Antibody variants against a DUF433 protein from Nostoc

The surface that this antibody Fv covered on its target, a DUF433 domain-containing protein from Nostoc, was part helix and part loop. It included a patch of aromatic and aliphatic side chains, several polar residues, and loops bearing lysines and an arginine. All structures and changes in binding described here were computed from predicted interfaces, and none was measured.

Target sequence: MDWRQYIHSDPKILLGKPTVKGTRLSVEFLLGLFAAGWTQQQVLENYPTLSSEALRAVFTFTAECMREESLYTLPLLSEAG

Starting design: VH: QVQLVQSGAEVKKPGSSVKVSCKASGGDFIFSEVSWVRQAPGQGLEYLGYILPAEDYSNYNEKFKGRVTITADKSTSTAYMELSSLRSEDTAVYYCARNAVTKDSTASPLSVWGQGTMVTVSS VL: DVVMTQSPLSLPVTLGQPASISCRSSQSLLNINGINRLNWFQQRPGQSPRRLIYKGSTRDSGVPDRFSGSGSGTDFTLKISRVEAEDVGVYYCMQDFDYTDTFGQGTKLEIK

Predicted structure:
């Protein structure tokens, strides 16, 4: 999928953090919900400006970012414990 | 249930600052937006800004640039709005408002408003 | 900023009759997900505002069905099918599409 249809950076929103278009919700915030144990259904019910396609775009974007940088960040993750 | 309780009325002199508190109960505080809105006597509603506590970042109405600060204390589930360099035109009722979300889910977030805090700026 | 313009600003209504309030935005409020970012609030005398309608037409919990919202994009309408005494107050539209929420000027509804 083309995540660029759903995710953008706008300096007026959250200092230009990657956010879902049409919302004030950052990629980081949405990943945090899932890390806190929220299901996709719970997220969509509580944030009705989101779509399942937008959430897929969040993960696609994140996976692409991790592929480009993952080797240099792994030691920090193993230290966080 | 879901409630917002604000701090009491304040009388302030021009040039001073005021900090209004907004204690939230119910819902997931860190994942719920808290907005601040004011209403001067006999006037309409005017948006000041918001905070999403999980983001630890606030967005402000540019009209109040440099004078308003919105913060949250996650450990007490309390949002704060501070307005500095007060003028008589800042005399208003200040409201906090929230779209309360919860992991245990309802069909949509609940819209909740605080009772309002009267701030009077007079010499 | 998105400018919100309400009409009328004062609305005297006979008890039991319908009322209609118009709200126009300076830009479309329809977001990329097809959701209108338009809300209607009621403020009764001496009370905090209460949300009546969100997403342009969805009635909030506990709001009587005599209240309805319609419209899309730039033009929105709040209707009260039969005005009751407790409906007296000021009605605001509000957009949350832009990064700074903005309110209309308000419409004061009164019984004549």

Numbering runs sequentially along each chain and follows no antibody scheme. Antibody residues are marked heavy or light, and all others belong to the target. Each variant was made from, and compared with, the current lead, initially the starting design.

The first variant was heavy Val101Thr + light Asn31His. The valine, in CDR-H3, had rested against target Trp38, Asn46 and Tyr47, while the asparagine, in CDR-L1, had hydrogen-bonded to the Gly22 backbone. Predicted affinity decreased, and the pair was dropped. The threonine kept only Asn46, and the histidine touched Gly22 without the bond. A hydroxyl probably suited the aromatic neighbours less than valine's methyl group had, although either replacement could have been responsible.

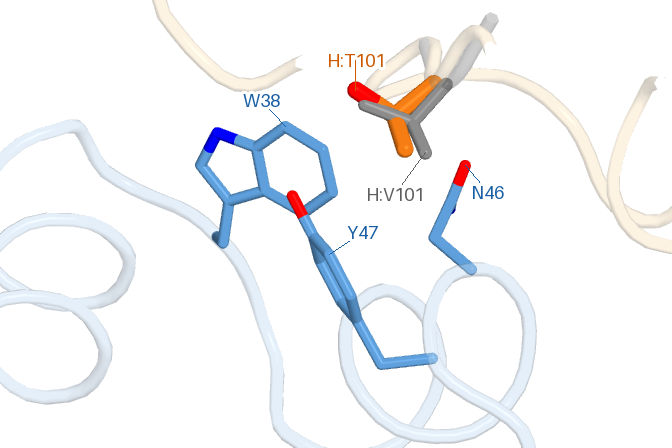
Heavy Val101Thr beside target Trp38, Asn46 and Tyr47, with the old side chain gray, the new one orange and target residues blue. Dashes in these pictures mark polar contacts in a single prediction; a bond that most other predictions lack is treated as absent in the text.

Heavy Lys103Thr changed a CDR-H3 lysine that had lain along target Gly37 and Trp38 and hydrogen-bonded to the backbones of Ala36 and Gly37. This variant was predicted to bind worse and was set aside. Threonine touched Trp38 and preserved a main-chain bond to Gln42, but the bonds to Ala36 and Gly37 disappeared, presumably because it lacked lysine's reach.

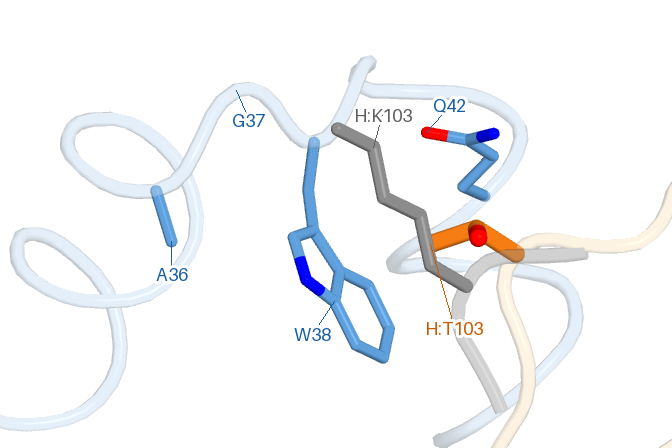
Heavy Lys103Thr with target Ala36, Gly37, Trp38 and Gln42.

Farther along that loop, heavy Ser105Thr added a methyl group to a residue that had only grazed target Glu45 and Asn46. Predicted affinity stayed about the same, so serine remained. Threonine made equally faint contact, suggesting that this edge position had room for the methyl but little use for it.

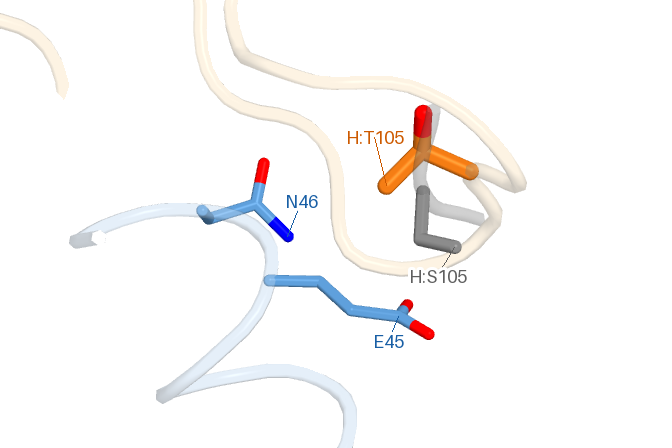
Heavy Ser105Thr near target Glu45 and Asn46.

Heavy Tyr50His + heavy Lys103Glu altered a CDR-H2 tyrosine that had leaned on target Arg24 and reversed the charge beside Ala36 and Gly37. Predicted affinity decreased sharply, and neither replacement was kept. The complex could not be modelled reliably, leaving the new contacts unknown. Glutamate cannot donate hydrogen bonds to backbone carbonyls as lysine can, and histidine offers arginine a smaller ring, so both may have contributed.

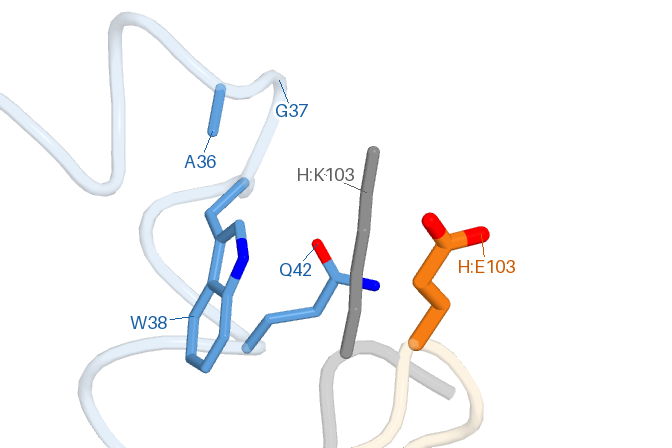
Heavy Lys103Glu with target Ala36, Gly37, Trp38 and Gln42.

Next came heavy Phe31Met + light Asn33Ile. The phenylalanine, in CDR-H1, had nestled among target Phe29, Leu33, Ala36 and Trp38, and the CDR-L1 asparagine had bonded to the Thr49 backbone. The variant was predicted to bind far worse and was discarded. Its placement on the target was too uncertain to interpret. Flexible methionine may have filled the hydrophobic patch less well than a flat ring, and isoleucine's side chain cannot hydrogen-bond, but these effects were not separated.

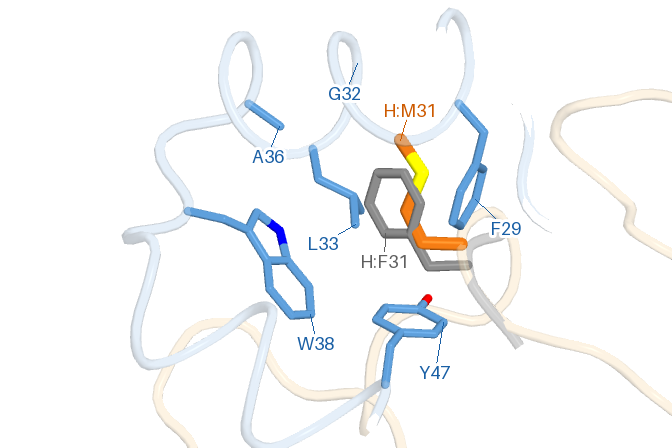
Heavy Phe31Met among target Phe29, Leu33, Ala36, Trp38 and Tyr47.

Light Ile32Glu put an acid at a CDR-L1 position that had contacted target Lys21. There was little change in predicted affinity, and isoleucine stayed. Glutamate also lay against Lys21 but formed no salt bridge, perhaps because water already satisfied both charges.

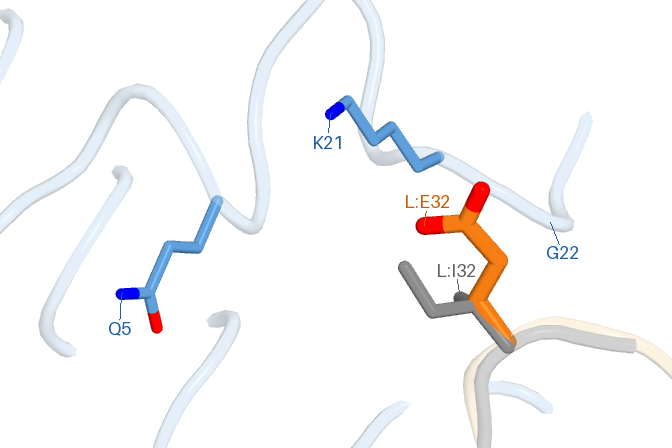
Light Ile32Glu near target Gln5, Lys21 and Gly22.

In light Ile35Tyr + light Asp101Gln, the CDR-L1 isoleucine had rested on target Thr49, and the CDR-L3 aspartate had formed a salt bridge with Arg24. The pair was predicted to bind worse, leaving the starting design as the current lead. Tyrosine merely brushed Pro48, and glutamine found no stable partner. Losing the charge pair was a plausible cause, as was a poor fit for the bulkier ring.

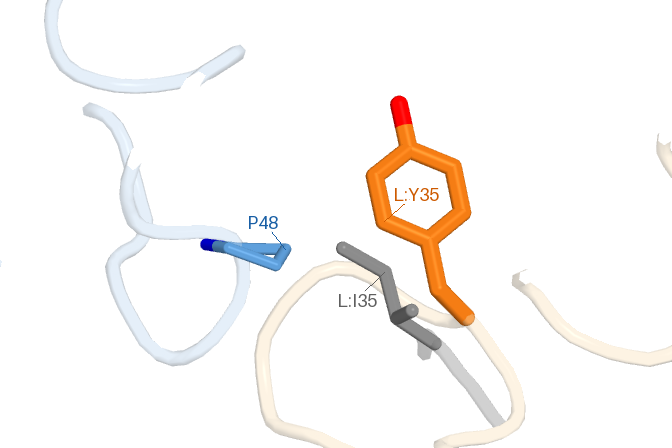
Light Ile35Tyr near target Pro48, with the old binder laid onto the new pose.

Heavy Phe31Tyr + heavy Thr102Asn added a hydroxyl to the ring beside target Phe29, Leu33, Ala36 and Trp38, and changed a CDR-H3 residue whose backbone had bonded to Asn46. Predicted affinity increased, and this became the current lead. Tyrosine kept the ring's contacts except Ala36, asparagine kept the backbone bond, and light Asn33 gained a hydrogen bond to Ser51. Keeping an aromatic ring probably preserved the fit, but the local contacts did not explain the gain or show which replacement supplied it.

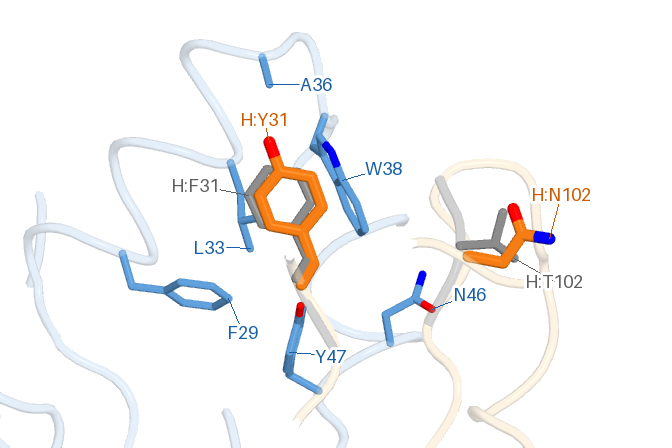
Heavy Phe31Tyr + heavy Thr102Asn with target Phe29, Leu33, Trp38 and Asn46.

Heavy Tyr57Thr + light Ile32Leu involved a CDR-H2 ring lying against target Leu14 and Leu15, and the isoleucine beside Lys21. The variant was predicted to bind about as well as the current lead and was not adopted. Threonine still reached both target leucines, while light Leu32 skimmed Gln5 and Lys21. A small side chain apparently sufficed at heavy 57.

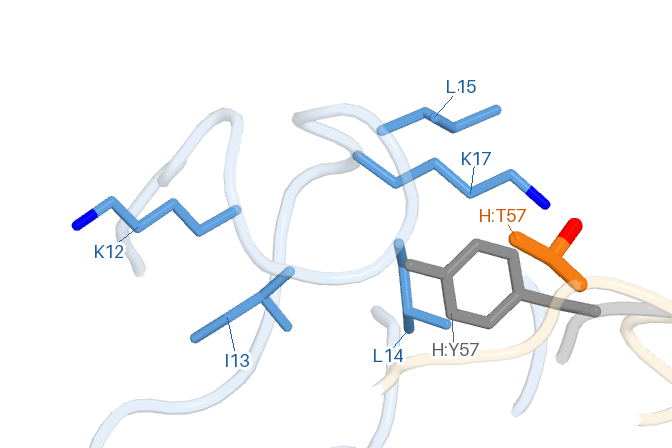
Heavy Tyr57Thr beside target Lys12, Leu14 and Leu15.

Light Thr100Leu changed a CDR-L3 residue that had made no lasting contact with the target. It was predicted to bind better and was carried forward. Leucine itself only grazed Arg24, but heavy Glu33 now pressed against that arginine, and heavy Leu52 shifted from Phe29 to Leu14, while some other contacts lapsed. The benefit may have been indirect, with the larger hydrophobic side chain settling the loops around Arg24.

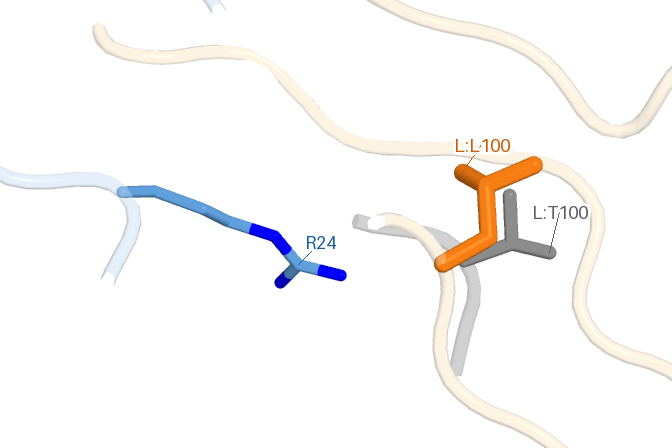
Light Thr100Leu near target Arg24.

Heavy Asn102Thr + light Tyr99Trp restored threonine at the position bonded to target Asn46 and enlarged a CDR-L3 ring that had covered Lys12 and Ile13. Predicted affinity decreased, so the current lead stood. Threonine retained the backbone bond to Asn46, and tryptophan retained one to Arg24 but lost Lys12 and Ile13. This suggested a poor fit for the larger ring, without excluding a cost from the threonine.

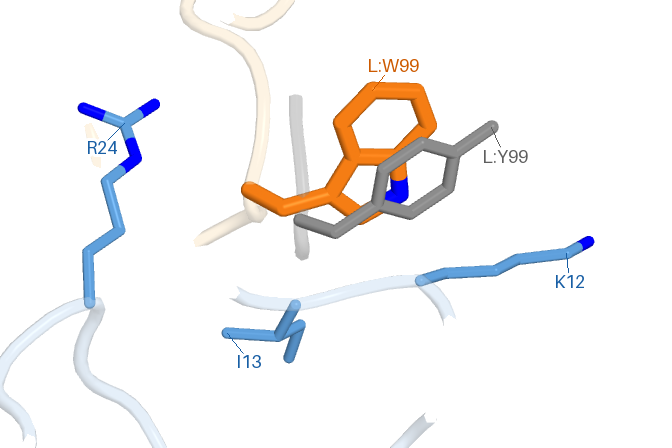
Light Tyr99Trp with target Lys12, Ile13 and Arg24.

Light Asn31Gln + light Arg37Leu both fell in CDR-L1, where the asparagine now only brushed target Thr49 and the arginine lay against it. Predicted affinity increased, and both replacements joined the current lead. Glutamine lightly touched Lys21 and Gly22, while leucine contacted Gly22 and Thr49. Target Pro48 lost heavy Pro109 but gained contact with light Tyr54 and a backbone bond from light Lys55. Exchanging a long, charged side chain for a compact, nonpolar one may have let the light chain sit closer, though the leucine was never tested alone.

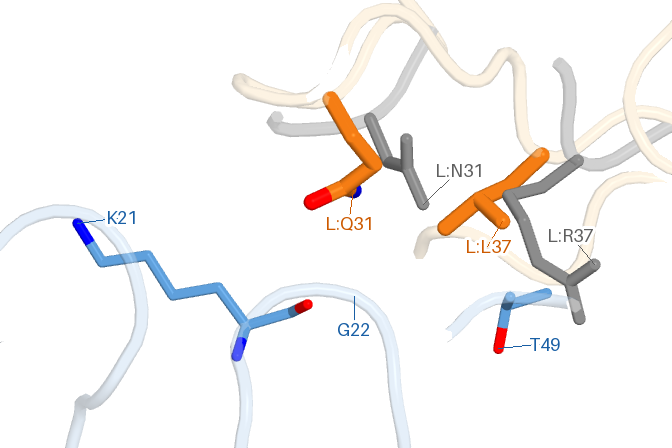
Light Asn31Gln + light Arg37Leu with target Lys21, Gly22 and Thr49.

Heavy Tyr31Phe + light Leu37Arg returned two positions to their starting residues. The tyrosine had touched target Phe29, Leu33 and Trp38, and the leucine Gly22 and Thr49. This combination was predicted to bind far worse and was rejected. Phenylalanine made the same contacts as tyrosine, and arginine bonded to the Gly22 backbone. Other CDR-L1 hydrogen bonds appeared too, although light Lys55 lost its bond to Pro48. The contacts hardly explained so large a drop. Partly burying a charge may have cost more than the new bonds repaid, and the missing hydroxyl may also have mattered.

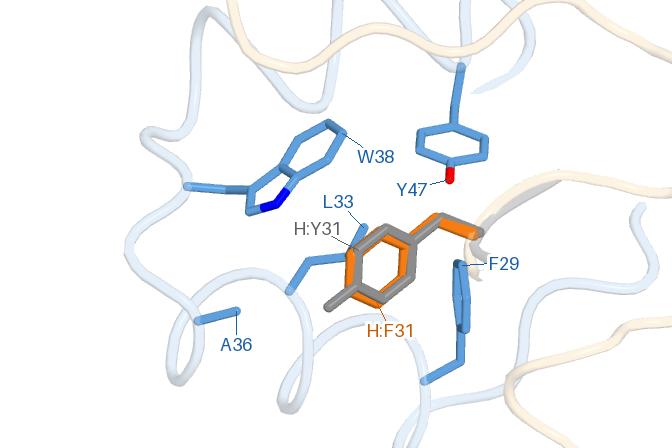
Heavy Tyr31Phe among target Phe29, Leu33, Ala36, Trp38 and Tyr47.

Light Gln31Leu + light Ile32Ser replaced residues in glancing contact with the target, the first at Lys21 and Gly22 and the second at Gln5. Predicted affinity was essentially unchanged, and the pair was not retained. Leucine sat more fully against Lys21 and Gly22, and serine bonded to the Gln5 backbone. Added contacts along this rim seemed to be worth little.

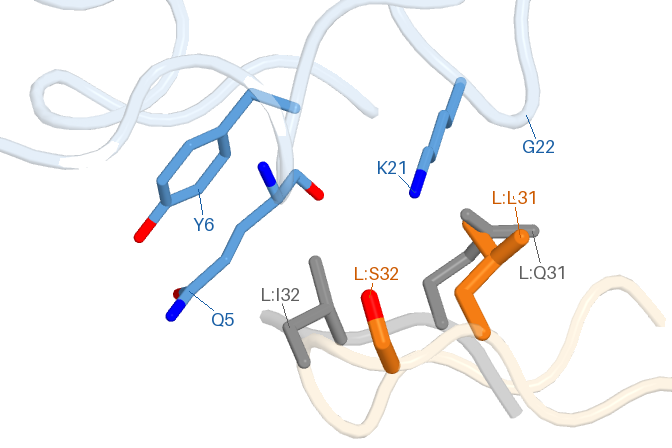
Light Gln31Leu + light Ile32Ser near target Gln5, Lys21 and Gly22.

Heavy Tyr50Ala removed the ring that had rested against target Arg24. Predicted affinity decreased, and tyrosine was kept. Alanine scarcely reached the arginine, heavy Glu33 no longer lay snugly against it, and heavy Leu52 and heavy Glu55 lost Leu14. Heavy Asn59 moved against Arg24, apparently without compensating. The ring probably supported both the arginine and the surrounding contacts, a role that histidine may also have filled poorly.

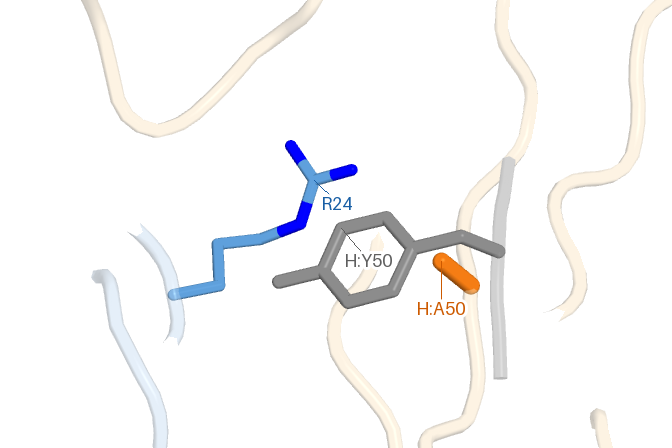
Heavy Tyr50Ala beside target Arg24.

The best design overall carried heavy Phe31Tyr + heavy Thr102Asn + light Asn31Gln + light Arg37Leu + light Thr100Leu. It was predicted to bind far better than the start, with a confidently modelled interface.

Final design: VH: QVQLVQSGAEVKKPGSSVKVSCKASGGDFIYSEVSWVRQAPGQGLEYLGYILPAEDYSNYNEKFKGRVTITADKSTSTAYMELSSLRSEDTAVYYCARNAVNKDSTASPLSVWGQGTMVTVSS VL: DVVMTQSPLSLPVTLGQPASISCRSSQSLLQINGINLLNWFQQRPGQSPRRLIYKGSTRDSGVPDRFSGSGSGTDFTLKISRVEAEDVGVYYCMQDFDYLDTFGQGTKLEIK

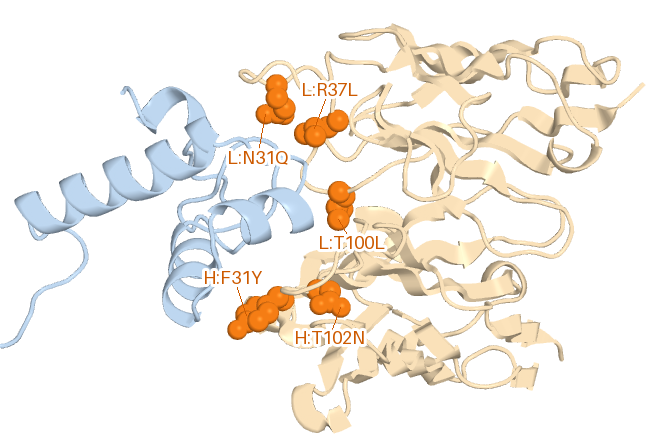
The whole final complex, with the target pale blue, the binder pale orange and side chains that differ from the start as orange spheres.

On the target's hydrophobic patch around Phe29, Leu33, Trp38 and Tyr47, the predictions favored an aromatic ring at heavy 31, best as tyrosine alongside heavy Asn102, with nonpolar valine at heavy 101 and a long lysine at heavy 103. Around Arg24, the preferred arrangement combined the acids heavy Glu33 and light Asp101 with the ring of heavy Tyr50 and a leucine at light 100. Beside Gly22 and Thr49 it used aliphatic residues at light 35 and light 37, and beside Lys12 and Ile13 a tyrosine at light 99. Only the preferences at heavy 50, heavy 103 and light 100 rested on single replacements, and heavy Glu33 was never varied.

Heavy 57, heavy 105 and light 32 tolerated the replacements tried. The predictions argued against shortening heavy Lys103 or stripping Arg24 of its partners and, less certainly, against a positive charge at light 37 or extra bulk at light 35 and light 99.